An exposed phenylalanine beside a cluster of arginines poses a mixed chemical problem: a binder has to accommodate a greasy ring and positive charges within a few residues of each other. That was the site offered to an antibody Fv by a TfoX/Sxy family protein from Algiphilus sp. All structures and binding outcomes described here were computed predictions, not measurements.

Target sequence (possibly one domain of the protein): MNADLQFAQLVADQLSEWAPIRPRRMFGGVGLFREGRMFALVYDGALYFKCNAQNAAAFDAVQAPAFCYHRQGRTIALSYRQAPEAAIDDADDLRGWADHAWRAALSKSHDTN

Starting Fv: VH: QVQLVQSGAEVKKPGASVKVSCKASGYTFGLDAINWVRQATGQGLEWMGGMLPVFDHKGYAQKFQGRVTMTTNTAISTAYMELSSLRSEDTAVYYCVRLTSFLTDEYYPPALDPWGQGTLVTVSS VL: QSVLTQPPSASGTPGQRVTISCSGSSSNIGSYEVSWYQQLPGTAPKLLIYSNNKRASGVPDRFSGSKSGTSASLAIGGLQSEDEADYYCAADDNTFDDRWVFGGGTRLTVL

Modelled complex:
């Protein structure tokens, strides 16, 4: 019934040795939170990690799609990139991607003050 | 900077429907959920539901299931709330309000900001 | 549905400190951040505090928020006559998808 929530919970379980992760429903998607900050998103069966200039090249190297919003006549790419499918099956690889996403989430917080 | 401007007051008879509009400006429409909250005279705030266009998702409070429809027209950055089968107890001020999103570079924990100015809907015979 | 509990009224005199409590459950305040809203007579609510204890833009330092367990508190120090308003706490609630819950509101009178 809540397939994305179940997937998000599996991802959180895979990341449990890295950090306590809280999945949270948000109008059709599921955010993944560490210490109250969102670093990842599950939507429509796919996992996306927050990106910034420091981690974008890694996602570009595997041609990971950005999460996009299609507004009539325009496509807006958000600062989230799809995780490589292989990373989902490998807990060590997944933690590496999650750590880069977490660093991206932290850099935004420092910029606001 | 972010503003929500609502349509004007309405007077309706019981059994009719009302459709309130909420025009947004100052942000990329569709990336933050628009929520609807009502307040009867002298009463508290009551969440009615919300919609997040980027996920094409709507959530309605159980009390309003079957009577409320929330839609958008993204070309003009406008959200709508329609309430049908009106009763006298539906007399209230109806607010649209933005729920801040996790999806932008400006992510913060969610809050309801800003609020529209409110639309008084009076249901009387 | 799930209703956060606030005292229906509070009062103080200019210069005093007033606190307004907000009691919830593990499904809302225990799991999610609390926000507070000020509603002056005849106006829309306005965001005052978000993320439990952070002030919205333009909110004076005399407003502060806190959260402990399933309860939250709004404190207003240096009370002024313009602080006379209704105050609401709010939080997300994990009982149903996408649901927000509000407290019943506290009417603050400045004597």
């Amino acid at each position: 019934m809540n397939a994305d929530l179940q997937f998000a919970q599996l991802v959180a379980d895979q990341l449990s040795e890295w950090a306590p992760i809280r999945p949270r429903r948000m109008f059709g998607g599921v955010g993944l939170f560490r210490e109250g900050r969102m670093f990842a998103l599950v939507y429509d069966g796919a996992l996306y990690f927050k990106c910034n200039a420091q981690n974008a090249a890694a996602f570009d190297a595997v041609q990971a799609p950005a999460f996009c919003y299609h507004r009539q006549g325009r496509t807006i790419a958000l600062s989230y990139r799809q995780a490589p499918e292989a990373a989902i099956d490998d807990a060590d690889d997944l933690r590496g991607w999650a750590d880069h996403a977490w660093r991206a989430a932290l850099s935004k917080s420092h910029d606001t003050n | 900077q972010v503003q929500l401007v609502q349509s004007g007051a309405e007077v309706k008879k019981p059994g009719a429907s009302v459709k309130v509009s909420c025009k947004a400006s100052g942000y990329t429409f569709g990336l933050d959920a628009i929520n609807w909250v009502r307040q009867a005279t002298g009463q508290g705030l009551e969440w009615m539901g919300g919609m997040l266009p980027v996920f094409d998702h709507k959530g309605y409070a159980q009390k309003f299931q079957g009577r409320v429809t929330m839609t958008t027209n993204t070309a003009i950055s406008t959200a709508y709330m329609e309430l049908s089968s009106l009763r006298s107890e539906d007399t209230a001020v109806y607010y649209c309000v933005r729920l801040t999103s996790f999806l932008t570079d400006e992510y913060y924990p969610p809050a309801l900001d800003p609020w529209g100015q409110g639309t008084l809907v009076t249901v009387s015979s | 549905q799930s209703v956060l509990t606030q005292p229906p009224s509070a009062s103080g005199t200019p210069g005093q400190r007033v606190t307004i409590s907000c009691s919830g459950s593990s499904s809302n305040i225990g799991s999610y951040e609390v926000s507070w809203y000020q509603q002056l007579p005849g106006t829309a609510p306005k965001l005052l505090i978000y993320s439990n204890n952070k002030r919205a833009s333009g909110v004076p330092d005399r407003f502060s928020g806190s959260k402990s367990g399933t309860s939250a508190s709004l404190a207003i120090g240096g009370l002024q006559s313009e602080d006379e308003a209704d105050y609401y706490c709010a939080a997300d609630d994990n009982t149903f998808d996408d649901r927000w819950v509000f407290g019943g509101g506290t009417r603050l009178t400045v004597l």

HC and LC mark the antibody's heavy and light chains, and residues without either label belong to the target. Numbering is sequential along each chain.

Trial 1, HC Gly50Asn, lowered predicted affinity relative to the parent, meaning the best design up to that point. The CDR-H2 glycine had just grazed target Phe27, and the variant could not be placed reliably. There may have been little room for a side chain.

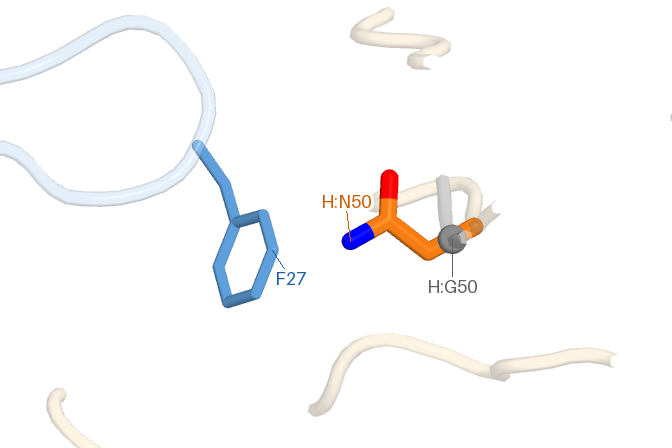
HC Gly50Asn beside target Phe27, with old side chains gray, new ones orange and target residues blue. In every panel, a dashed line is a polar contact in that particular model; the text goes by what most predictions agree on, which may be fewer bonds.

Trial 2, HC Gly50Ser/Leu52Gly/Phe102Leu, scored below the parent. HC Leu52 had rested against target Phe27, and HC Phe102 against Phe33 and Met38. Shrinking both plausibly cost hydrophobic contact, but without a trustworthy complex the three effects could not be separated.

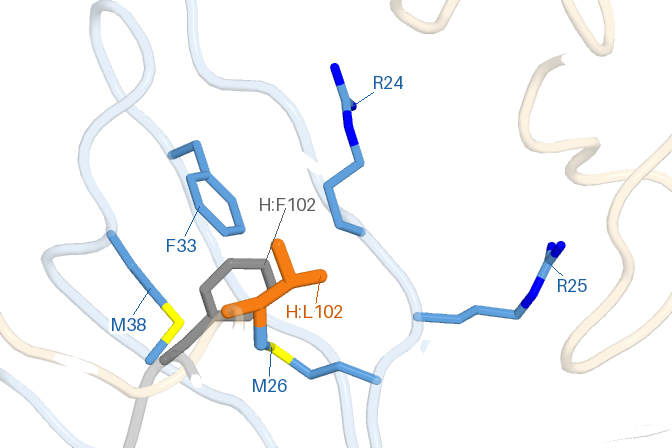
HC Phe102Leu near target Met26, Phe33 and Met38.

Trial 3 combined HC Gly50Glu/Asp105Lys with LC Ser31Arg and was predicted to impair binding. HC Asp105 had hydrogen-bonded to target Ser79 and lain against Lys108, while the LC Ser31 backbone bonded to Arg22. Two positive charges thus arrived beside basic residues and may have been repelled, though no dependable pose emerged.

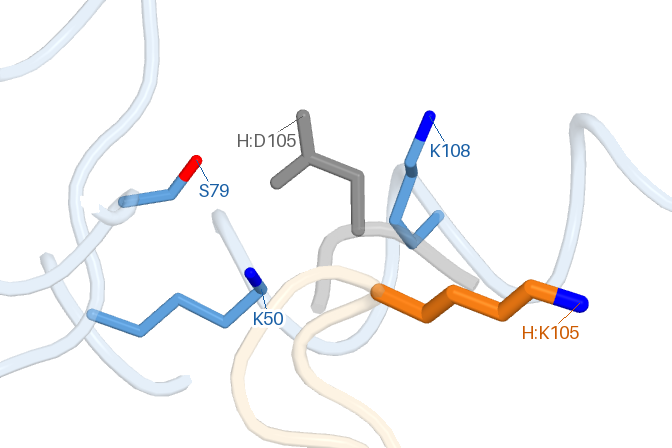
HC Asp105Lys, overlaid on the parent's pose, with target Lys50, Ser79 and Lys108.

Trial 4, HC Asn35Phe, brought a large predicted gain and became the parent. The CDR-H1 asparagine had scarcely reached target Phe27, whereas phenylalanine packed against it, probably burying the ring better than a small polar amide could. Elsewhere, LC Asp92 gained a salt bridge to Arg25 and HC Glu106 a backbone hydrogen bond with Met38, although HC Phe55 and HC Phe102 gave up some packing.

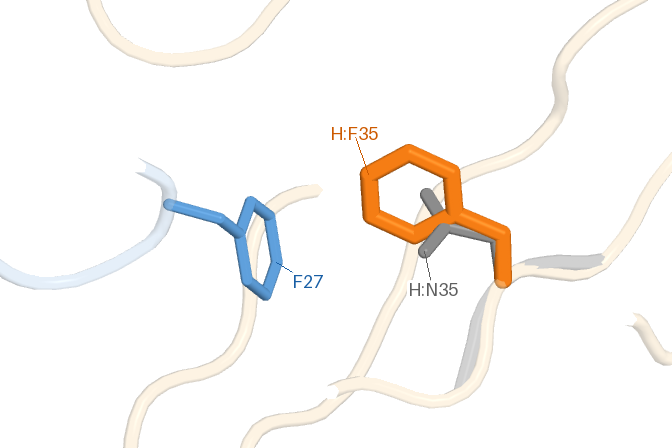
HC Asn35Phe and target Phe27, with the old binder overlaid on the new pose.

In trial 5, HC His57Lys with LC Asn94Leu/Arg99Gln, predicted affinity fell. The lysine kept histidine's contacts with target Phe27 and Gly28, and both LC positions had only skimmed Arg25. The cost may have been indirect, since Arg24 lost its packing with LC Tyr32 and its salt bridge with LC Asp92.

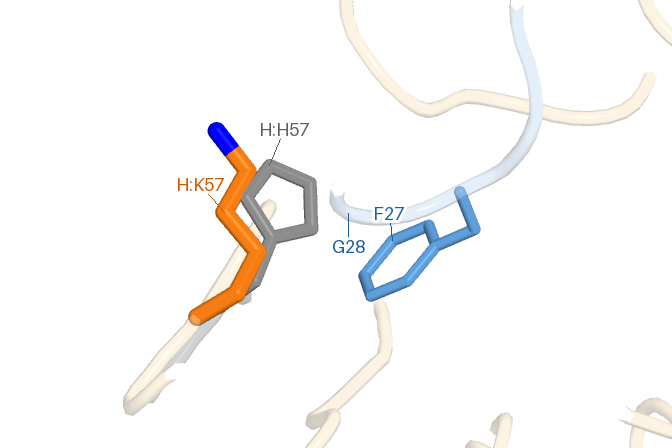
HC His57Lys beside target Phe27 and Gly28.

Trial 6, LC Asp92Ala, gave a predicted loss. This CDR-L3 carboxylate had paired with both target Arg24 and Arg25, and alanine made no lasting contact. LC Asp97 picked up a salt bridge to Arg25, but that apparently did not replace an acid reaching both arginines.

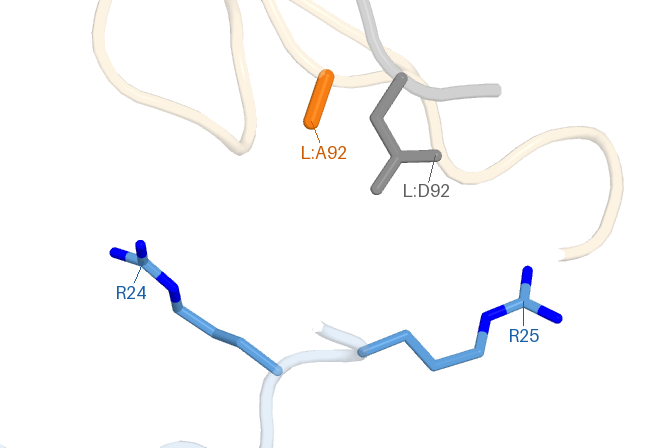
LC Asp92Ala with target Arg24 and Arg25.

Trial 7, HC Tyr107Ser, left predicted affinity about unchanged and was not kept. The CDR-H3 tyrosine had lain on target Gly36 and Arg37, hydrogen-bonding to the latter. Serine maintained none of this, suggesting that those contacts contributed little overall.

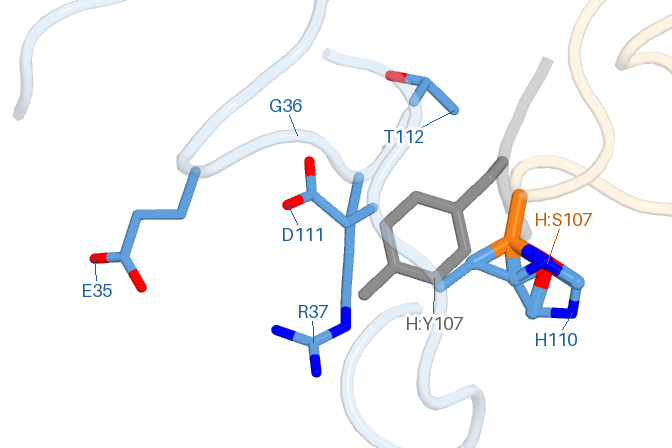
HC Tyr107Ser near target Glu35, Gly36 and Arg37.

Trial 8, HC His57Asp/Tyr108Phe, scored far below the parent. Aspartate kept the packing on target Phe27 and Gly28 and added a hydrogen bond to the Gly28 backbone, while phenylalanine lost tyrosine's contacts with Arg24, Met26 and Phe33. Stripping water from a carboxylate beside Phe27 could have been costly, but neither substitution was tested alone.

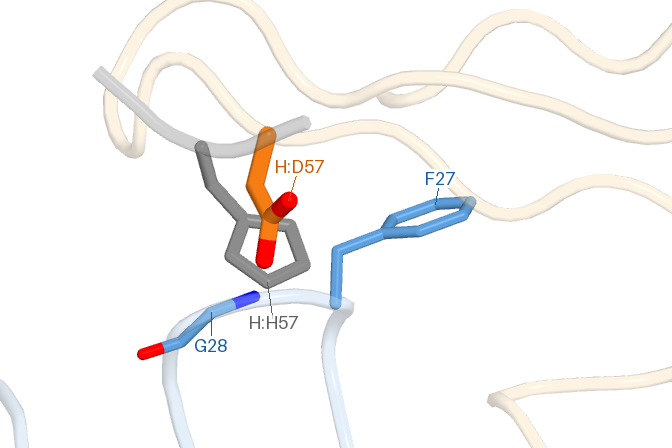
HC His57Asp next to target Phe27 and Gly28.

Trial 9 paired HC Gly59Leu with LC Tyr32Phe, and predicted affinity fell steeply. Leucine added packing against target Phe27, and the LC ring stayed on Arg24 without its hydroxyl. Backbone-mediated hydrogen bonds to Met38 and Arg25 disappeared elsewhere, but the contacts did not clearly explain so large a drop.

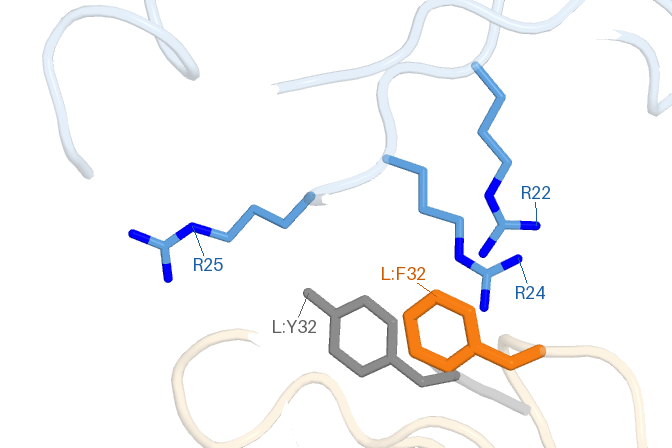
LC Tyr32Phe among target Arg22, Arg24 and Arg25.

Trial 10, HC Tyr108Gly, scored about level with the parent, which stayed in place. Packing against target Arg24, Met26 and Phe33 vanished with the ring, while HC Pro110 settled against Arg24 and HC Phe55 against Gly29, perhaps compensating.

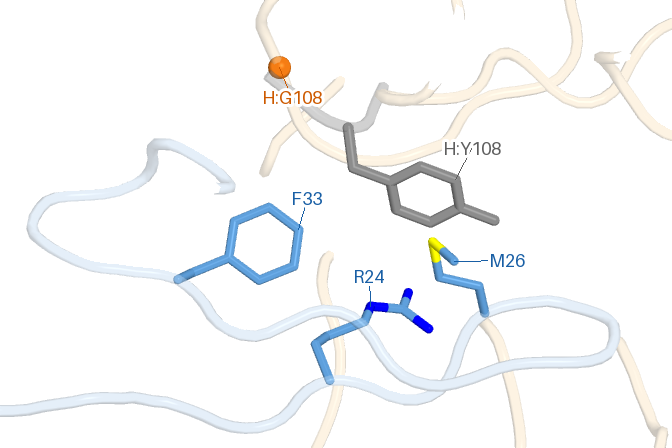
HC Tyr108Gly with target Arg24, Met26 and Phe33.

Trial 11, HC Tyr108Ile/Pro110Arg with LC Asp93Pro, produced a large predicted loss and no reliable complex. HC Pro110 had sat near target Arg24, where another arginine might be repelled. Proline could also have distorted the backbone at LC Asp93, which had hydrogen-bonded to Arg25.

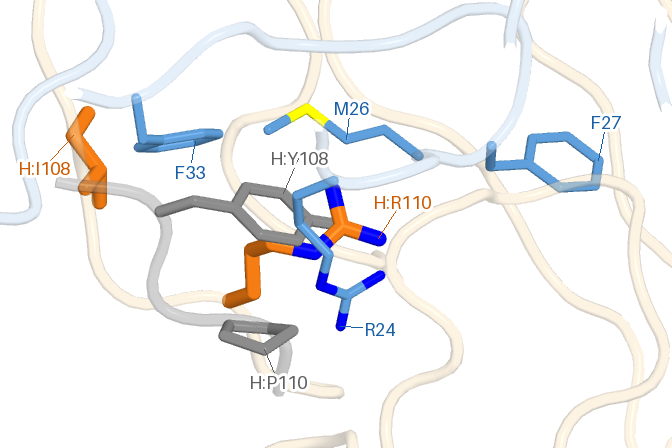
HC Tyr108Ile/Pro110Arg, overlaid on the parent's pose, with target Arg24, Met26, Phe27 and Phe33.

Trial 12, LC Tyr32Phe/Asp92Asn, was predicted to impair binding severely. The ring still rested on target Arg24, but neutral asparagine lost the salt bridges to Arg24 and Arg25. Together with trial 6, this suggested that the charge mattered, although LC Tyr32Phe had now appeared in two large losses and may have contributed.

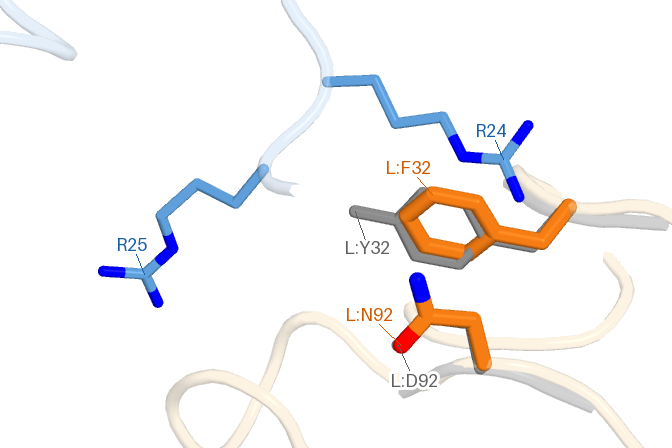
LC Tyr32Phe/Asp92Asn at target Arg24 and Arg25, with the old binder overlaid on the new pose.

Trial 13, HC Glu106Ser, made no appreciable difference to predicted binding and was not carried forward. The main-chain hydrogen bond with target Met38 survived, as it needs no particular side chain. Contact with Lys108 was traded for packing on Met38 and a hydrogen bond to the Ala105 backbone.

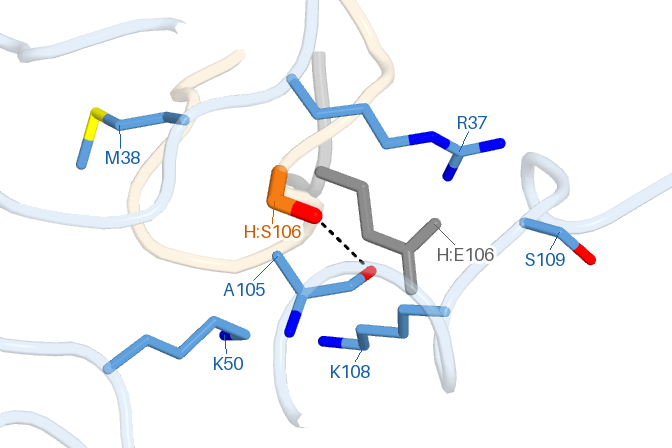
HC Glu106Ser near target Met38, Ala105 and Lys108.

With HC Gly30Tyr and LC Tyr32Gln/Asp98Thr in trial 14, predicted affinity fell sharply. The substitutions added bulk near target Tyr69, removed the ring lying on Arg24 and altered a neighbor of Phe27. The variant's placement was too uncertain to say which mattered.

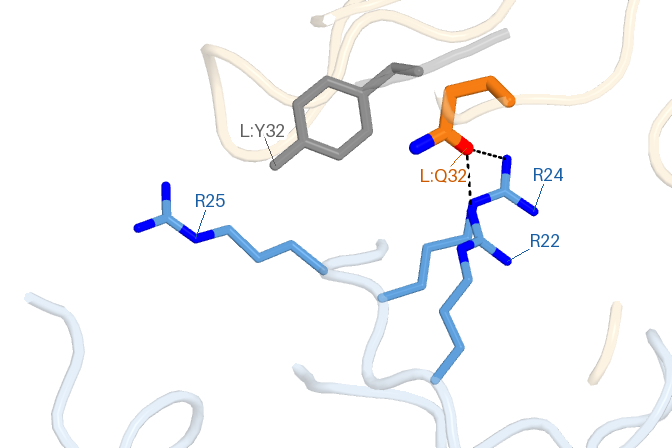
LC Tyr32Gln with target Arg22, Arg24 and Arg25.

Trial 15, HC His57Gly with LC Ser31Tyr/Asp98Ser, was predicted to improve binding and became the parent. Glycine gave up most of histidine's contact with target Phe27 and Gly28. LC Tyr31 kept the backbone bond to Arg22 and added packing against it, while LC Ser98 stayed on Phe27 and hydrogen-bonded to the backbone of Arg25, Met26 and Phe27. The pose shifted, bringing HC Leu52 and HC Phe55 onto Met26 and breaking the LC Asp92 salt bridge to Arg25. A small hydroxyl may have suited this stretch of backbone better than a carboxylate, but the gain belonged to the three substitutions together.

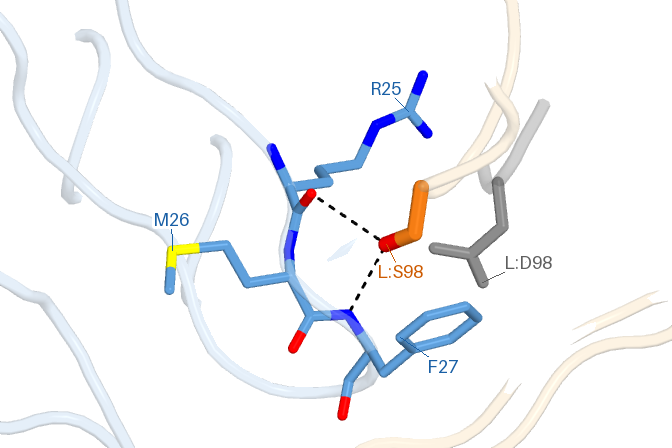
LC Asp98Ser at target Arg25, Met26 and Phe27, with the old binder overlaid on the new pose.

Trial 16, LC Tyr50Ile/Asp97Asn, scored roughly the same as the parent and was set aside. The framework position lost its contact with target Asn113, and asparagine lay against Arg25 as aspartate had. Neither that terminal contact nor this charge appeared essential.

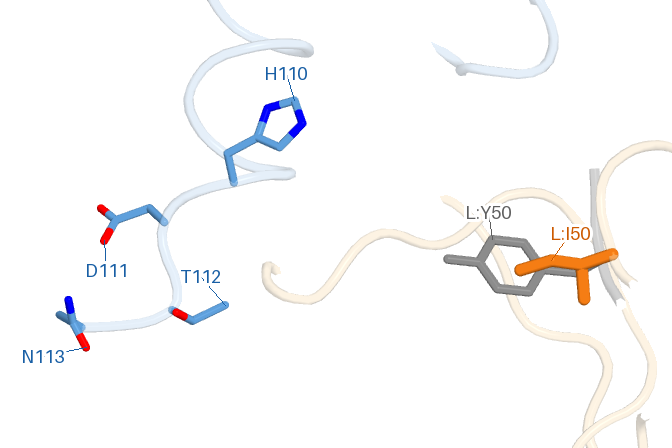
LC Tyr50Ile near target His110 through Asn113.

In trial 17, HC Tyr108Gly with LC Asn94Tyr, predicted affinity rose and both substitutions were kept. HC Tyr108 had by then been resting on target His110, and glycine only brushed Gly36, Arg37 and Ser109. LC Tyr94 retained asparagine's backbone bond to Arg25, while HC Phe102 and HC Tyr107 lost contacts, so the interface offered no obvious explanation. The glycine had been neutral in trial 10, but on a different parent, so the tyrosine could not be credited alone.

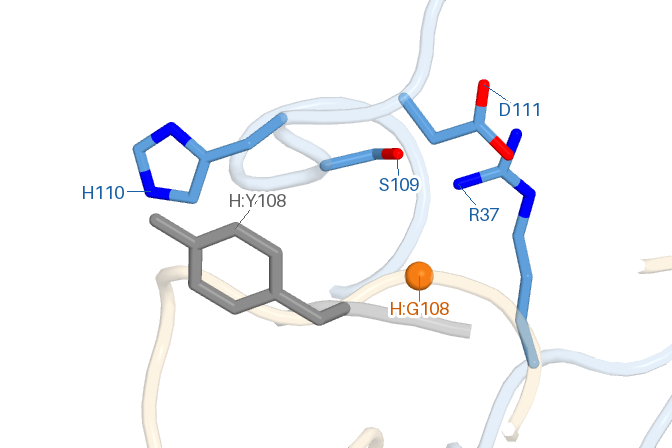
HC Tyr108Gly near target Arg37, Ser109 and His110.

The best design carried HC Asn35Phe/His57Gly/Tyr108Gly and LC Ser31Tyr/Asn94Tyr/Asp98Ser. It scored far above the start, with a confidently predicted interface.

Final Fv: VH: QVQLVQSGAEVKKPGASVKVSCKASGYTFGLDAIFWVRQATGQGLEWMGGMLPVFDGKGYAQKFQGRVTMTTNTAISTAYMELSSLRSEDTAVYYCVRLTSFLTDEYGPPALDPWGQGTLVTVSS VL: QSVLTQPPSASGTPGQRVTISCSGSSSNIGYYEVSWYQQLPGTAPKLLIYSNNKRASGVPDRFSGSKSGTSASLAIGGLQSEDEADYYCAADDYTFDSRWVFGGGTRLTVL

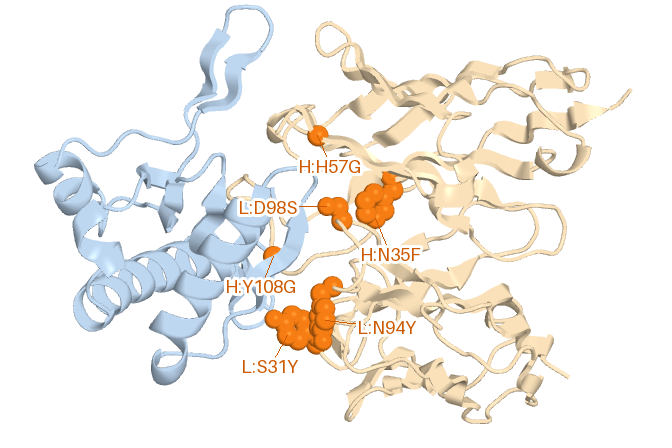
The final complex, with the target pale blue, the binder pale orange and side chains that differ from the start as orange spheres.

Overall, the predictions favored a hydrophobic enclosure for target Phe27, built from HC Ala33, HC Trp47, HC Leu52 and HC Phe35, the only substitution to give a predicted gain by itself. They also favored acids at Arg24, where LC Asp92 and LC Glu33 formed salt bridges, with LC Tyr32 lying against that arginine and LC Tyr31 against Arg22. A small polar residue, LC Ser98, engaged the adjacent target backbone, though it was only tested in combination. HC Leu31, HC Val54, HC Phe55 and HC Leu103 covered the nonpolar surface around Phe67, Tyr69 and Leu78 but were never varied.

The clearest thing to avoid was neutralizing LC Asp92. The predictions also disfavored every variant that enlarged HC Gly50 and, in combinations only, replacing LC Tyr32, putting a charge at HC position 57 or adding positive residues near the target's basic ones. HC positions 106 to 108 each tolerated a much smaller side chain.